The target was the bacterial ribonuclease VapC.

Target sequence: MTLLDTSALYALASDRDPRHREAVRIAGALAAEEEPLLLHTYILCEAFSLVHRRRGMQAALAMDSGLALHEIVVVDLPLHGRAVARQRSGDSARVSLVDAVSFVVMEDWGIDVAFAFDPDFERAGFRLRGGR

Starting antibody Fv, numbered sequentially along each chain: VH: QVQLVESGGGVVQPGRSLRLSCAASGFTFSDSNMHWVRQTPDRGLEWVAIIRENGKIKFYADSVKGRFTISRDNYKNTLYLQMNSLRAEDTAVYFCARSGSSYTLRYVMVYWGQGTLVTVSS VL: DIQMTQSPSTLSASVGDRVTITCRASQSVFNELAWYQQKPGKAPKLLIYKAHRLQTGVPSRFSGSGSGTEFTLTISGLQPDDFVTYYCLQYRGHQTFGQGTKVEIK

Structure prediction before any mutation:
């Protein structure tokens, strides 16, 4: 199981993004490996909003329609609270709330790798499929 | 040739502590995810814990969480299991195991030690 | 934790038989299931991972199938060395083994 981050979703959805070709290559490798992907509803919200703002509604809807095949964790108030507590208590003060939720979900599910172009995952001790 | 050798097993009283060691050779220890697994005749195999190659990420079975600590020393090529507050149900043969090197095998135990017996009895 | 229910507990068969062992998960583990063989007094040996992929050096008479919550190990043409114990393992996260299936000679 690999976590699917906003940075990877955006890179996949935007053919003009400098990371697009690498994102497509990694997505192809994960598919050939039969790797199940997981995201949570804060990633979904963040990715949709970003793609909509930068690439338009049609691109955001196209990205969204492809996500039904993945495992989607609904962020409830207990999970949200655990993520906020993580930000309050640590060197994670620069980490976004979406990333804090990702770290909590990764710990809960026993996941140590993210498909992402976000160095905060490595700083938290996780591995990346992707880059900086 | 991959070799994993467990040590530190023995007989202890309930509520006591024990530390297991696993000496690793024949591979790059610092590149590998490592596990502890235990086995009893009546319950079979039970996964205990995993630790990532850099020691920063650890996961535990619910049955041992809060009592056992997995750790590693990448300079000594040694895996450890600190077992505190031992119970009779912790009596088992404890195996050290290494994950495979490919992405698809990173959580799958491919190489196993011979095991060390821990007996918790009054 | 995800519960793995393995069946049967014991299976009697003859050399050359085709046998099937089943594992059921309490919730979806997708394709993240492995099968192990264990001979008496030995450590487990990996047979299959990703539900269906054969580990290097494992004979082709072993095959795995299934996804989600139900999985099978099939041994086509049992050999004398195959009369041992088999375990499934889910590795979606916090890993759990099935209870084991002992394959005995009839």
């Amino acid at each position: 199981m690999t976590l699917l981050d906003t940075s990877a979703l955006y890179a996949l959805a935007s053919d003009r993004d400098p990371r697009h070709r690498e994102a497509v290559r990694i997505a192809g490798a994960l598919a050939a490996e039969e790797e199940p992907l997981l995201l949570h509803t804060y990633i979904l919200c963040e990715a949709f909003s970003l793609v909509h703002r930068r690439r338009g509604m049609q691109a955001a809807l196209a990205m969204d329609s492809g996500l039904a095949l993945h495992e989607i964790v609904v962020v409830d108030l207990p999970l949200h609270g655990r993520a906020v507590a993580r930000q309050r208590s640590g060197d994670s003060a620069r980490v976004s709330l979406v990333d804090a939720v990702s770290f909590v979900v990764m710990e809960d599910w026993g996941i140590d790798v993210a498909f992402a172009f976000d160095p905060d995952f490595e700083r938290a001790g996780f591995r990346l499929r992707g880059g900086r | 040739q991959v070799q994993l050798v467990e040590s530190g097993g023995g007989v202890v009283q309930p509520g006591r502590s024990l530390r297991l060691s696993c000496a690793a050779s024949g591979f790059t220890f610092s590149d590998s995810n490592m596990h502890w697994v235990r086995q009893t005749p009546d319950r079979g195999l039970e996964w205990v814990a995993i630790i990532r190659e850099n020691g920063k990420i650890k996961f535990y079975a619910d049955s041992v969480k809060g009592r056992f600590t997995i750790s590693r020393d990448n300079y000594k090529n040694t895996l450890y299991l600190q077992m505190n507050s031992l119970r009779a149900e912790d009596t088992a043969v404890y195996f050290c195991a290494r994950s495979g090197s490919s992405y698809t095998l990173r959580y799958v135990m491919v190489y196993w030690g011979q095991g060390t017996l821990v007996t918790v009895s009054s | 934790d995800i519960q793995m229910t393995q069946s049967p507990s014991t299976l009697s068969a003859s050399v050359g038989d085709r046998v099937t062992i089943t594992c059921r998960a309490s919730q979806s583990v997708f394709n993240e299931l492995a099968w192990y063989q264990q001979k008496p007094g030995k450590a487990p040996k990996l047979l299959i991972y990703k539900a269906h992929r054969l580990q290097t050096g494992v004979p082709s008479r072993f095959s795995g199938s299934g996804s989600g919550t139900e999985f099978t190990l099939t041994i086509s043409g049992l050999q004398p060395d195959d009369f041992v114990t088999y375990y499934c393992l889910q590795y979606r996260g916090h890993q759990t083994f099935g209870q084991g299936t002992k394959v005995e000679i009839k």

All structures and outcomes here were computed, and none has been tested experimentally.

Trial 1 changed light Gly93 to Asp in CDR-L3 and was predicted to be strongly deleterious. The glycine had only grazed target Trp109 and Gly110, and the variant could not be placed reliably on the target. There may have been little room for a side chain here, or little tolerance for negative charge.

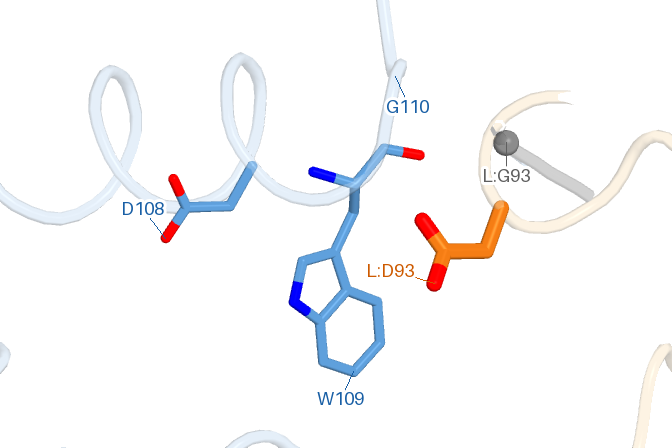
Light Gly93 to Asp near target Asp108, Trp109 and Gly110, with the old side chain gray, the new one orange and target residues blue. Only one of the repeated predictions is pictured each time, with dashes for its possible hydrogen bonds; the text goes by what most predictions agree on, which may be fewer bonds.

Trial 2 combined heavy Tyr103 to Asp, light Lys50 to His and light His52 to Trp. The set was predicted to be highly deleterious. Heavy Tyr103 in CDR-H3 had hydrogen bonded to target Thr2 and rested against Glu33, Glu35, Val113 and Arg129. In CDR-L2, light Lys50 had formed a salt bridge with target Glu35, and light His52 a hydrogen bond with Glu34. No dependable complex emerged, perhaps because adding an acid and removing a base suited this glutamate-rich patch poorly.

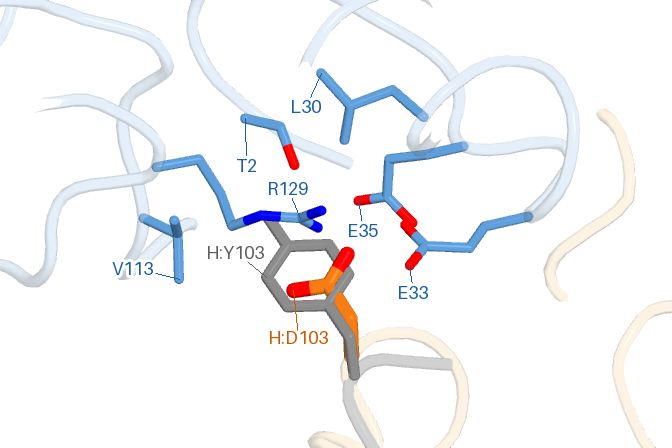
Heavy Tyr103 to Asp, overlaid on the earlier pose, with target Thr2, Glu33, Glu35, Val113 and Arg129.

In trial 3, heavy Arg106 to Tyr, light Phe30 to Leu and light Gly93 to Leu were together predicted to be strongly deleterious. Heavy Arg106 in CDR-H3 had made salt bridges with target Glu35 and Asp112, hydrogen bonded to Thr2 and the Met1 backbone, and touched Val113. Light Phe30 in CDR-L1 had covered target Met1, Pro36 and Glu71. The variant's position was too uncertain to show which change mattered.

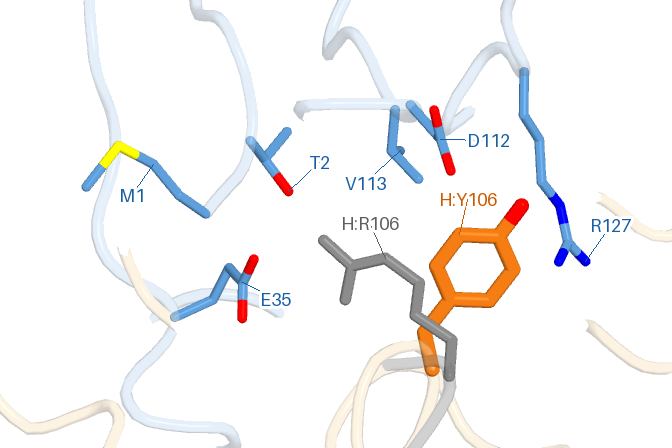
Heavy Arg106 to Tyr with target Met1, Thr2, Glu35, Asp112 and Val113.

Trial 4 tested heavy Arg106 to Lys alone, with a strongly deleterious predicted effect. Lysine kept the charge but held none of the arginine's contacts, and heavy Tyr103 also lost target Thr2, Glu35 and Val113. The starting design probably relied on arginine's branched guanidinium group, which can engage several partners at once.

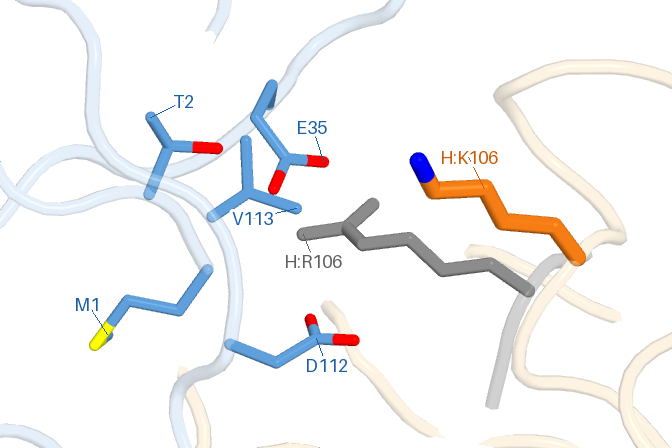
Heavy Arg106 to Lys with target Met1, Thr2, Glu35 and Asp112.

Trial 5 introduced heavy Asn33 to Asp, heavy Tyr103 to Trp and light Glu32 to Leu. The combination was predicted to be beneficial and became the running best. In CDR-H1, heavy Asn33 had only brushed target Asp112; the aspartate formed a salt bridge with Arg127, despite lying near Asp112's like charge. Heavy Trp103 gave up the tyrosine's contacts with target Thr2, Glu33 and Glu35 and lay against Val113, Arg127 and Arg129. In CDR-L1, light Leu32 lost a hydrogen bond to the target Met1 backbone but still packed against Met1 and Pro36, now without a negative charge beside Glu35.

Heavy Arg106 also left target Met1, Thr2 and Glu35 to rest against Arg127. Better charge matching and broader aromatic packing could both have helped, but no mutation was tested separately.

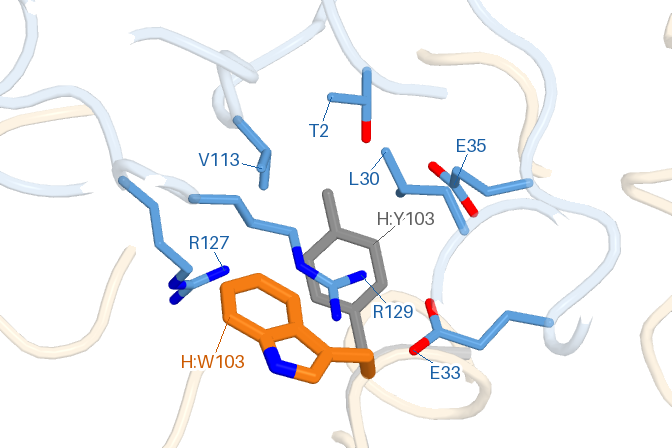
Heavy Tyr103 to Trp with target Thr2, Glu33, Glu35, Val113, Arg127 and Arg129.

Light Arg92 to Ser, in trial 6, was predicted to be deleterious. This CDR-L3 arginine had packed against target Trp109, whereas serine scarcely reached Trp109 or Met1. A long side chain seemed necessary to cover the tryptophan ring.

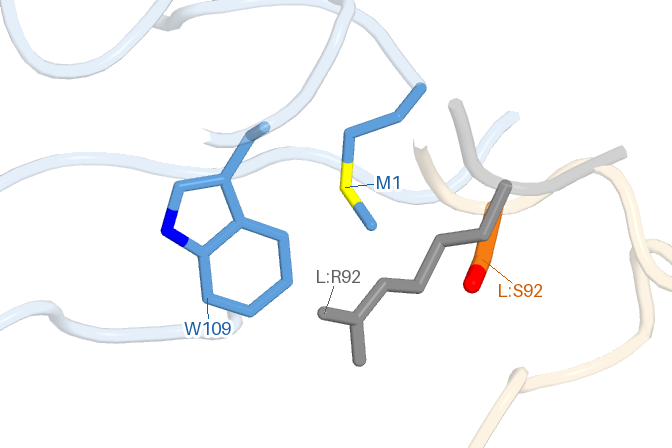
Light Arg92 to Ser with target Met1 and Trp109.

Trial 7 made heavy Arg52 to Leu, heavy Lys56 to Arg and light Arg92 to Phe, and the predicted result was highly deleterious. In CDR-H2, heavy Arg52 had lain against target Arg127 and heavy Lys56 against Gly125, while light Arg92 had covered Trp109. The variant had no trustworthy binding position, so the contacts offered no explanation.

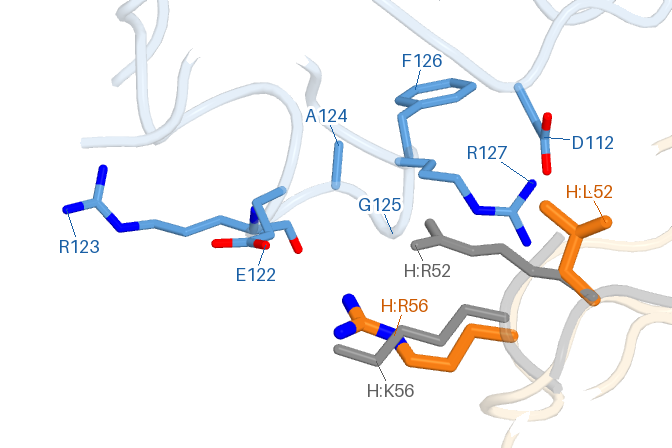
Heavy Arg52 to Leu and heavy Lys56 to Arg, overlaid on the earlier pose, with target Asp112, Gly125, Phe126 and Arg127.

For trial 8, heavy Arg106 to Met, heavy Tyr107 to Lys and light Leu32 to Asn were jointly predicted to be neutral, and the running best stayed. Heavy Met106 kept the packing against target Arg127 without the like charge. Heavy Lys107 in CDR-H3 traded the tyrosine's hydrogen bond and packing with target Asp112 for a hydrogen bond to the Gly110 backbone. Light Asn32 made only faint contact with target Met1 and Pro36. Gains and losses may have cancelled, and heavy Arg106 appeared less critical than in the starting design.

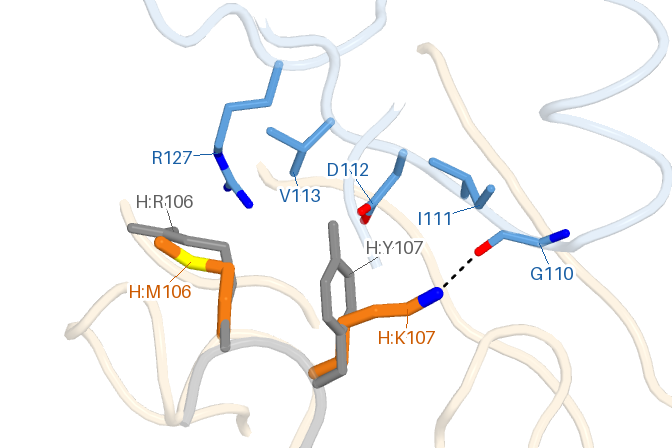
Heavy Tyr107 to Lys and heavy Arg106 to Met with target Gly110, Asp112 and Arg127.

Trial 9 brought together heavy Arg106 to Tyr, light Leu32 to Phe and light Gly93 to Val, which were predicted to be deleterious. Heavy Tyr106 still met target Arg127, light Phe32 still met Met1 and Pro36, and light Val93 only skimmed Trp109. Elsewhere, heavy Lys56 lost target Gly125 and heavy Ile57 lost Phe126, suggesting that the substitutions had shifted the antibody slightly.

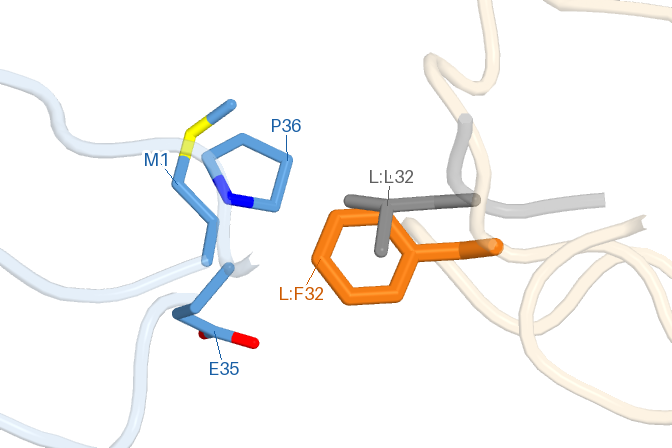
Light Leu32 to Phe with target Met1, Glu35 and Pro36.

Heavy Ile57 to Val, heavy Tyr107 to Phe and light Arg92 to His made up trial 10 and were predicted to be strongly deleterious. The mutations shortened a CDR-H2 side chain lying on target Gly125 and Phe126, removed the hydroxyl available to bond with Asp112, and replaced the arginine on Trp109. Any of these could have contributed, as no reliable complex was obtained.

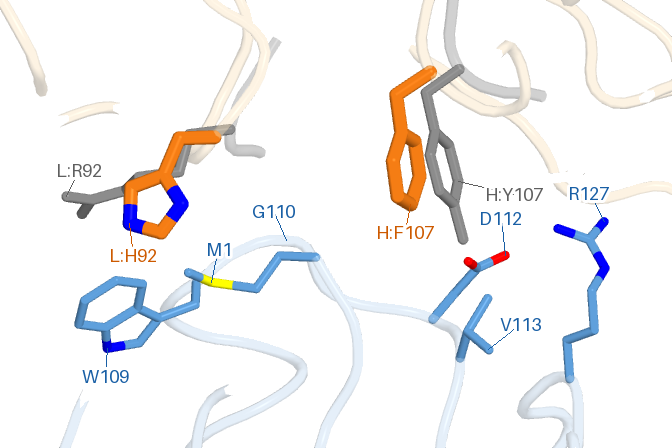
Heavy Tyr107 to Phe and light Arg92 to His, overlaid on the earlier pose, with target Met1, Trp109, Gly110 and Asp112.

Trial 11 combined heavy Glu53 to Asp, heavy Tyr107 to Gln and light His52 to Lys. Predicted to be beneficial, this variant became the running best. Heavy Asp53 in CDR-H2 kept the salt bridge to target Arg127 with a shorter side chain. Heavy Gln107 preserved the hydrogen bond and packing with target Asp112 and added a bond to the Gly110 backbone, as an amide readily can.

Light Lys52 made no stable contact where histidine had bonded to target Glu34, although its charge suited that acidic region. Light Arg53 and light His94 gained hydrogen bonds to the backbones of target Glu33 and Glu107, respectively. The benefit could not be assigned to any one mutation.

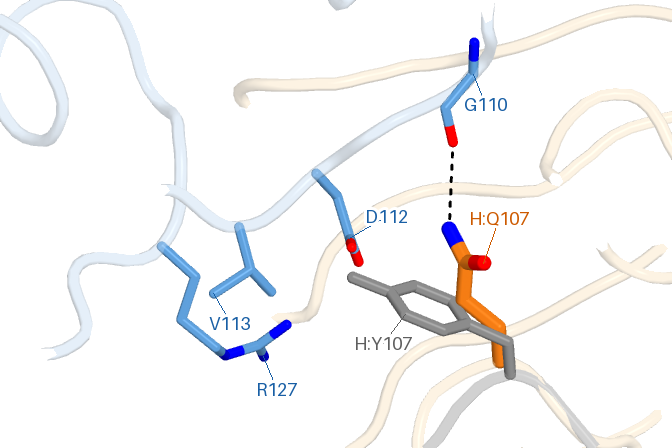
Heavy Tyr107 to Gln with target Gly110, Asp112, Val113 and Arg127.

In trial 12, the prediction for heavy Arg52 to Phe, light Lys50 to His and light Arg53 to Val was strongly deleterious. Heavy Arg52 had been hydrogen bonding to the backbones of target Gly125 and Phe126 and packing against Arg127; phenylalanine only leaned on Asp112. Light His50 and light Val53 lost the salt bridges to target Glu35 and Glu34, along with backbone hydrogen bonds at Ala32 and Glu33. Removing polar anchors from both chains probably outweighed the new contacts elsewhere.

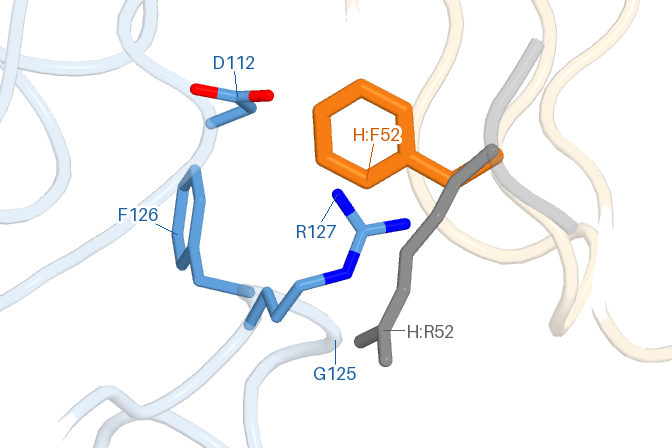
Heavy Arg52 to Phe with target Asp112, Gly125, Phe126 and Arg127.

Trial 13 changed light His94 to Tyr in CDR-L3. It was predicted to be beneficial and was carried forward as the running best. Tyrosine kept the hydrogen bond to the target Glu107 backbone and added packing against Trp109 and Gly110. The larger ring probably explained the gain, which came even though heavy Gln107 lost its bond to target Gly110 and its packing on Asp112.

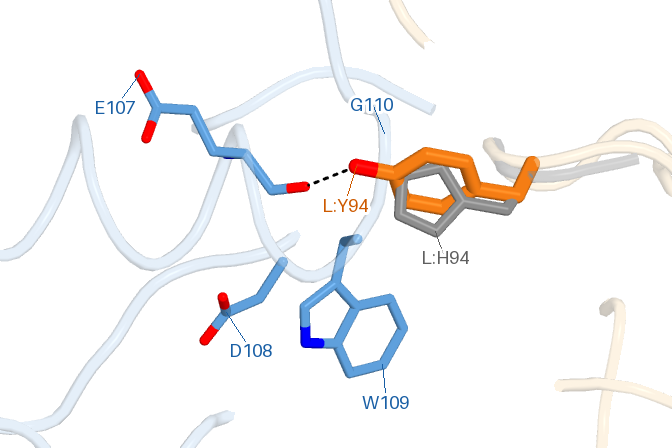
Light His94 to Tyr with target Glu107, Asp108, Trp109 and Gly110.

Trial 14 tried heavy Phe59 to Thr, light Leu32 to Phe and light Tyr94 to His, a set predicted to be deleterious. Heavy Phe59 in CDR-H2 had covered target Glu107, Gly110 and Ile111, but neither heavy Thr59 nor light His94 kept a lasting contact. Light Phe32 added target Glu35 to its packing partners, which apparently did not make up for uncovering the patch around Gly110.

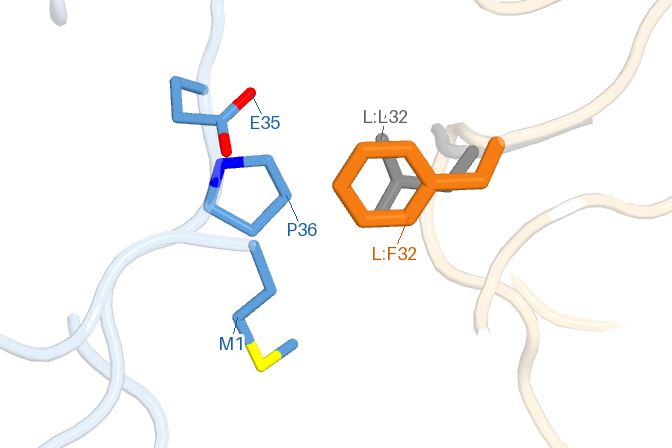
Light Leu32 to Phe with target Met1, Glu35 and Pro36.

With heavy Thr104 to Gly, light Lys52 to Arg and light Tyr94 to Asn, trial 15 was predicted to be deleterious. Light Lys52 had by then formed a salt bridge with target Glu34, and arginine retained it. Heavy Gly104 in CDR-H3 lost the threonine's packing on target Glu33, and light Asn94 lost Glu107, Trp109 and Gly110. The two smaller residues were the likelier causes.

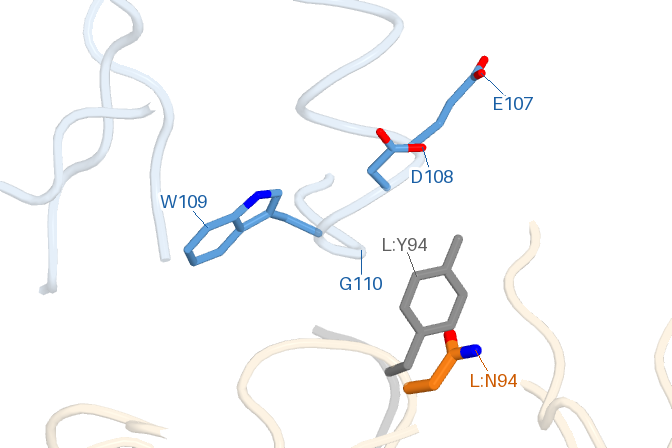
Light Tyr94 to Asn with target Glu107, Trp109 and Gly110.

Trial 16 made heavy Arg52 to Lys, heavy Phe59 to Leu and light Gly93 to Glu. The predicted effect was highly deleterious, and the complex could not be modelled with confidence. The mutations removed the guanidinium that bonded to the target backbone at Gly125 and Phe126 and the ring that covered Gly110 and Ile111. They also put an acid at light position 93, as in trial 1, which alone might have sufficed.

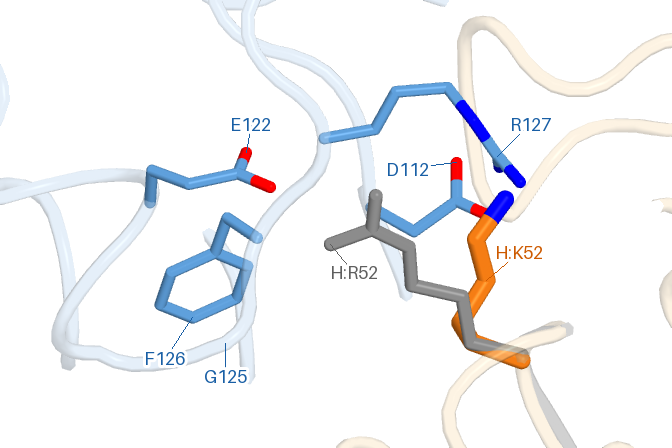
Heavy Arg52 to Lys, overlaid on the earlier pose, with target Asp112, Gly125, Phe126 and Arg127.

In trial 17, heavy Phe59 to Trp, heavy Arg106 to Trp and light Phe30 to Leu were predicted to be strongly deleterious. Heavy Trp59 kept the phenylalanine's contacts and also reached target Asp112 and Phe126, while heavy Trp106 stayed against Arg127. Light Leu30 lost target Met1, and light Tyr94 lost Trp109. These modest contact changes did not explain so large a decline.

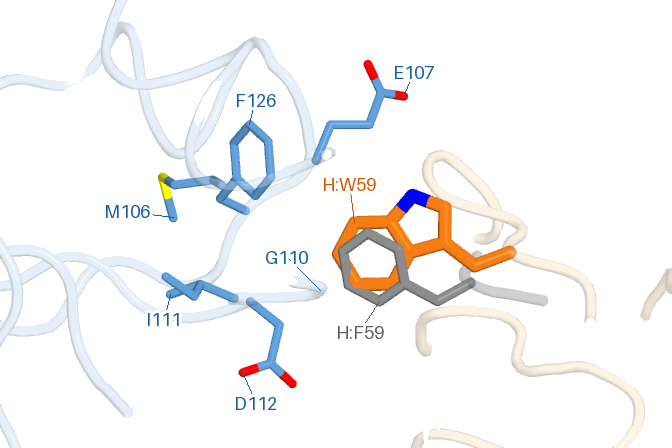
Heavy Phe59 to Trp with target Glu107, Gly110, Ile111, Asp112 and Phe126.

The best design overall came from trial 13. It had a confidently modelled interface and was predicted to be much better than the start. It carried heavy Asp33, Asp53, Trp103 and Gln107, and light Leu32, Lys52 and Tyr94.

Final design: VH: QVQLVESGGGVVQPGRSLRLSCAASGFTFSDSDMHWVRQTPDRGLEWVAIIRDNGKIKFYADSVKGRFTISRDNYKNTLYLQMNSLRAEDTAVYFCARSGSSWTLRQVMVYWGQGTLVTVSS VL: DIQMTQSPSTLSASVGDRVTITCRASQSVFNLLAWYQQKPGKAPKLLIYKAKRLQTGVPSRFSGSGSGTEFTLTISGLQPDDFVTYYCLQYRGYQTFGQGTKVEIK

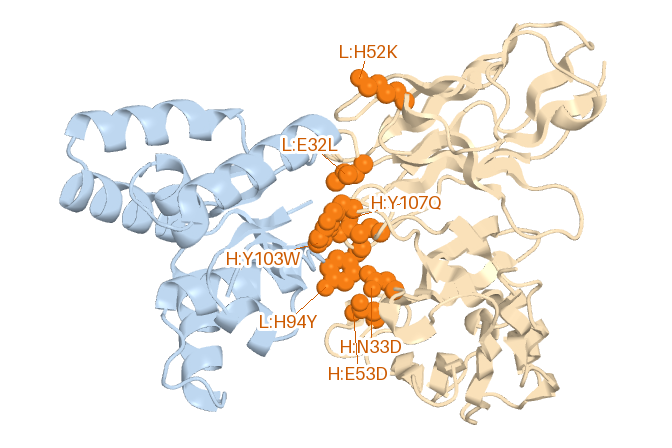
The whole final complex, with the target pale blue, the binder pale orange and side chains that differ from the start as orange spheres.

The predictions favored a binder that matched the target's charged patches. The acidic stretch from target Glu33 to Glu35 was met by basic residues at light 50, 52 and 53. Target Arg127 was met by aspartates at heavy 33 and 53, with heavy Trp103 spanning Val113, Arg127 and Arg129. Heavy Arg52 held the target backbone at Gly125 and Phe126, and heavy Gln107 supplied a hydrogen bond to Asp112.

Packing carried the rest. The favored arrangement placed heavy Phe59 and light Tyr94 around target Glu107 and Gly110, a long arginine at light 92 against Trp109, and light Phe30 and Leu32 over Met1 and Pro36. Single mutations gave the clearest evidence: for tyrosine at light 94, and against serine at light 92, aspartate at light 93 and, in the starting design, lysine at heavy 106. The combined trials more tentatively argued against removing positive charge from CDR-L2, replacing heavy Arg52 or Phe59, or adding any side chain at light Gly93.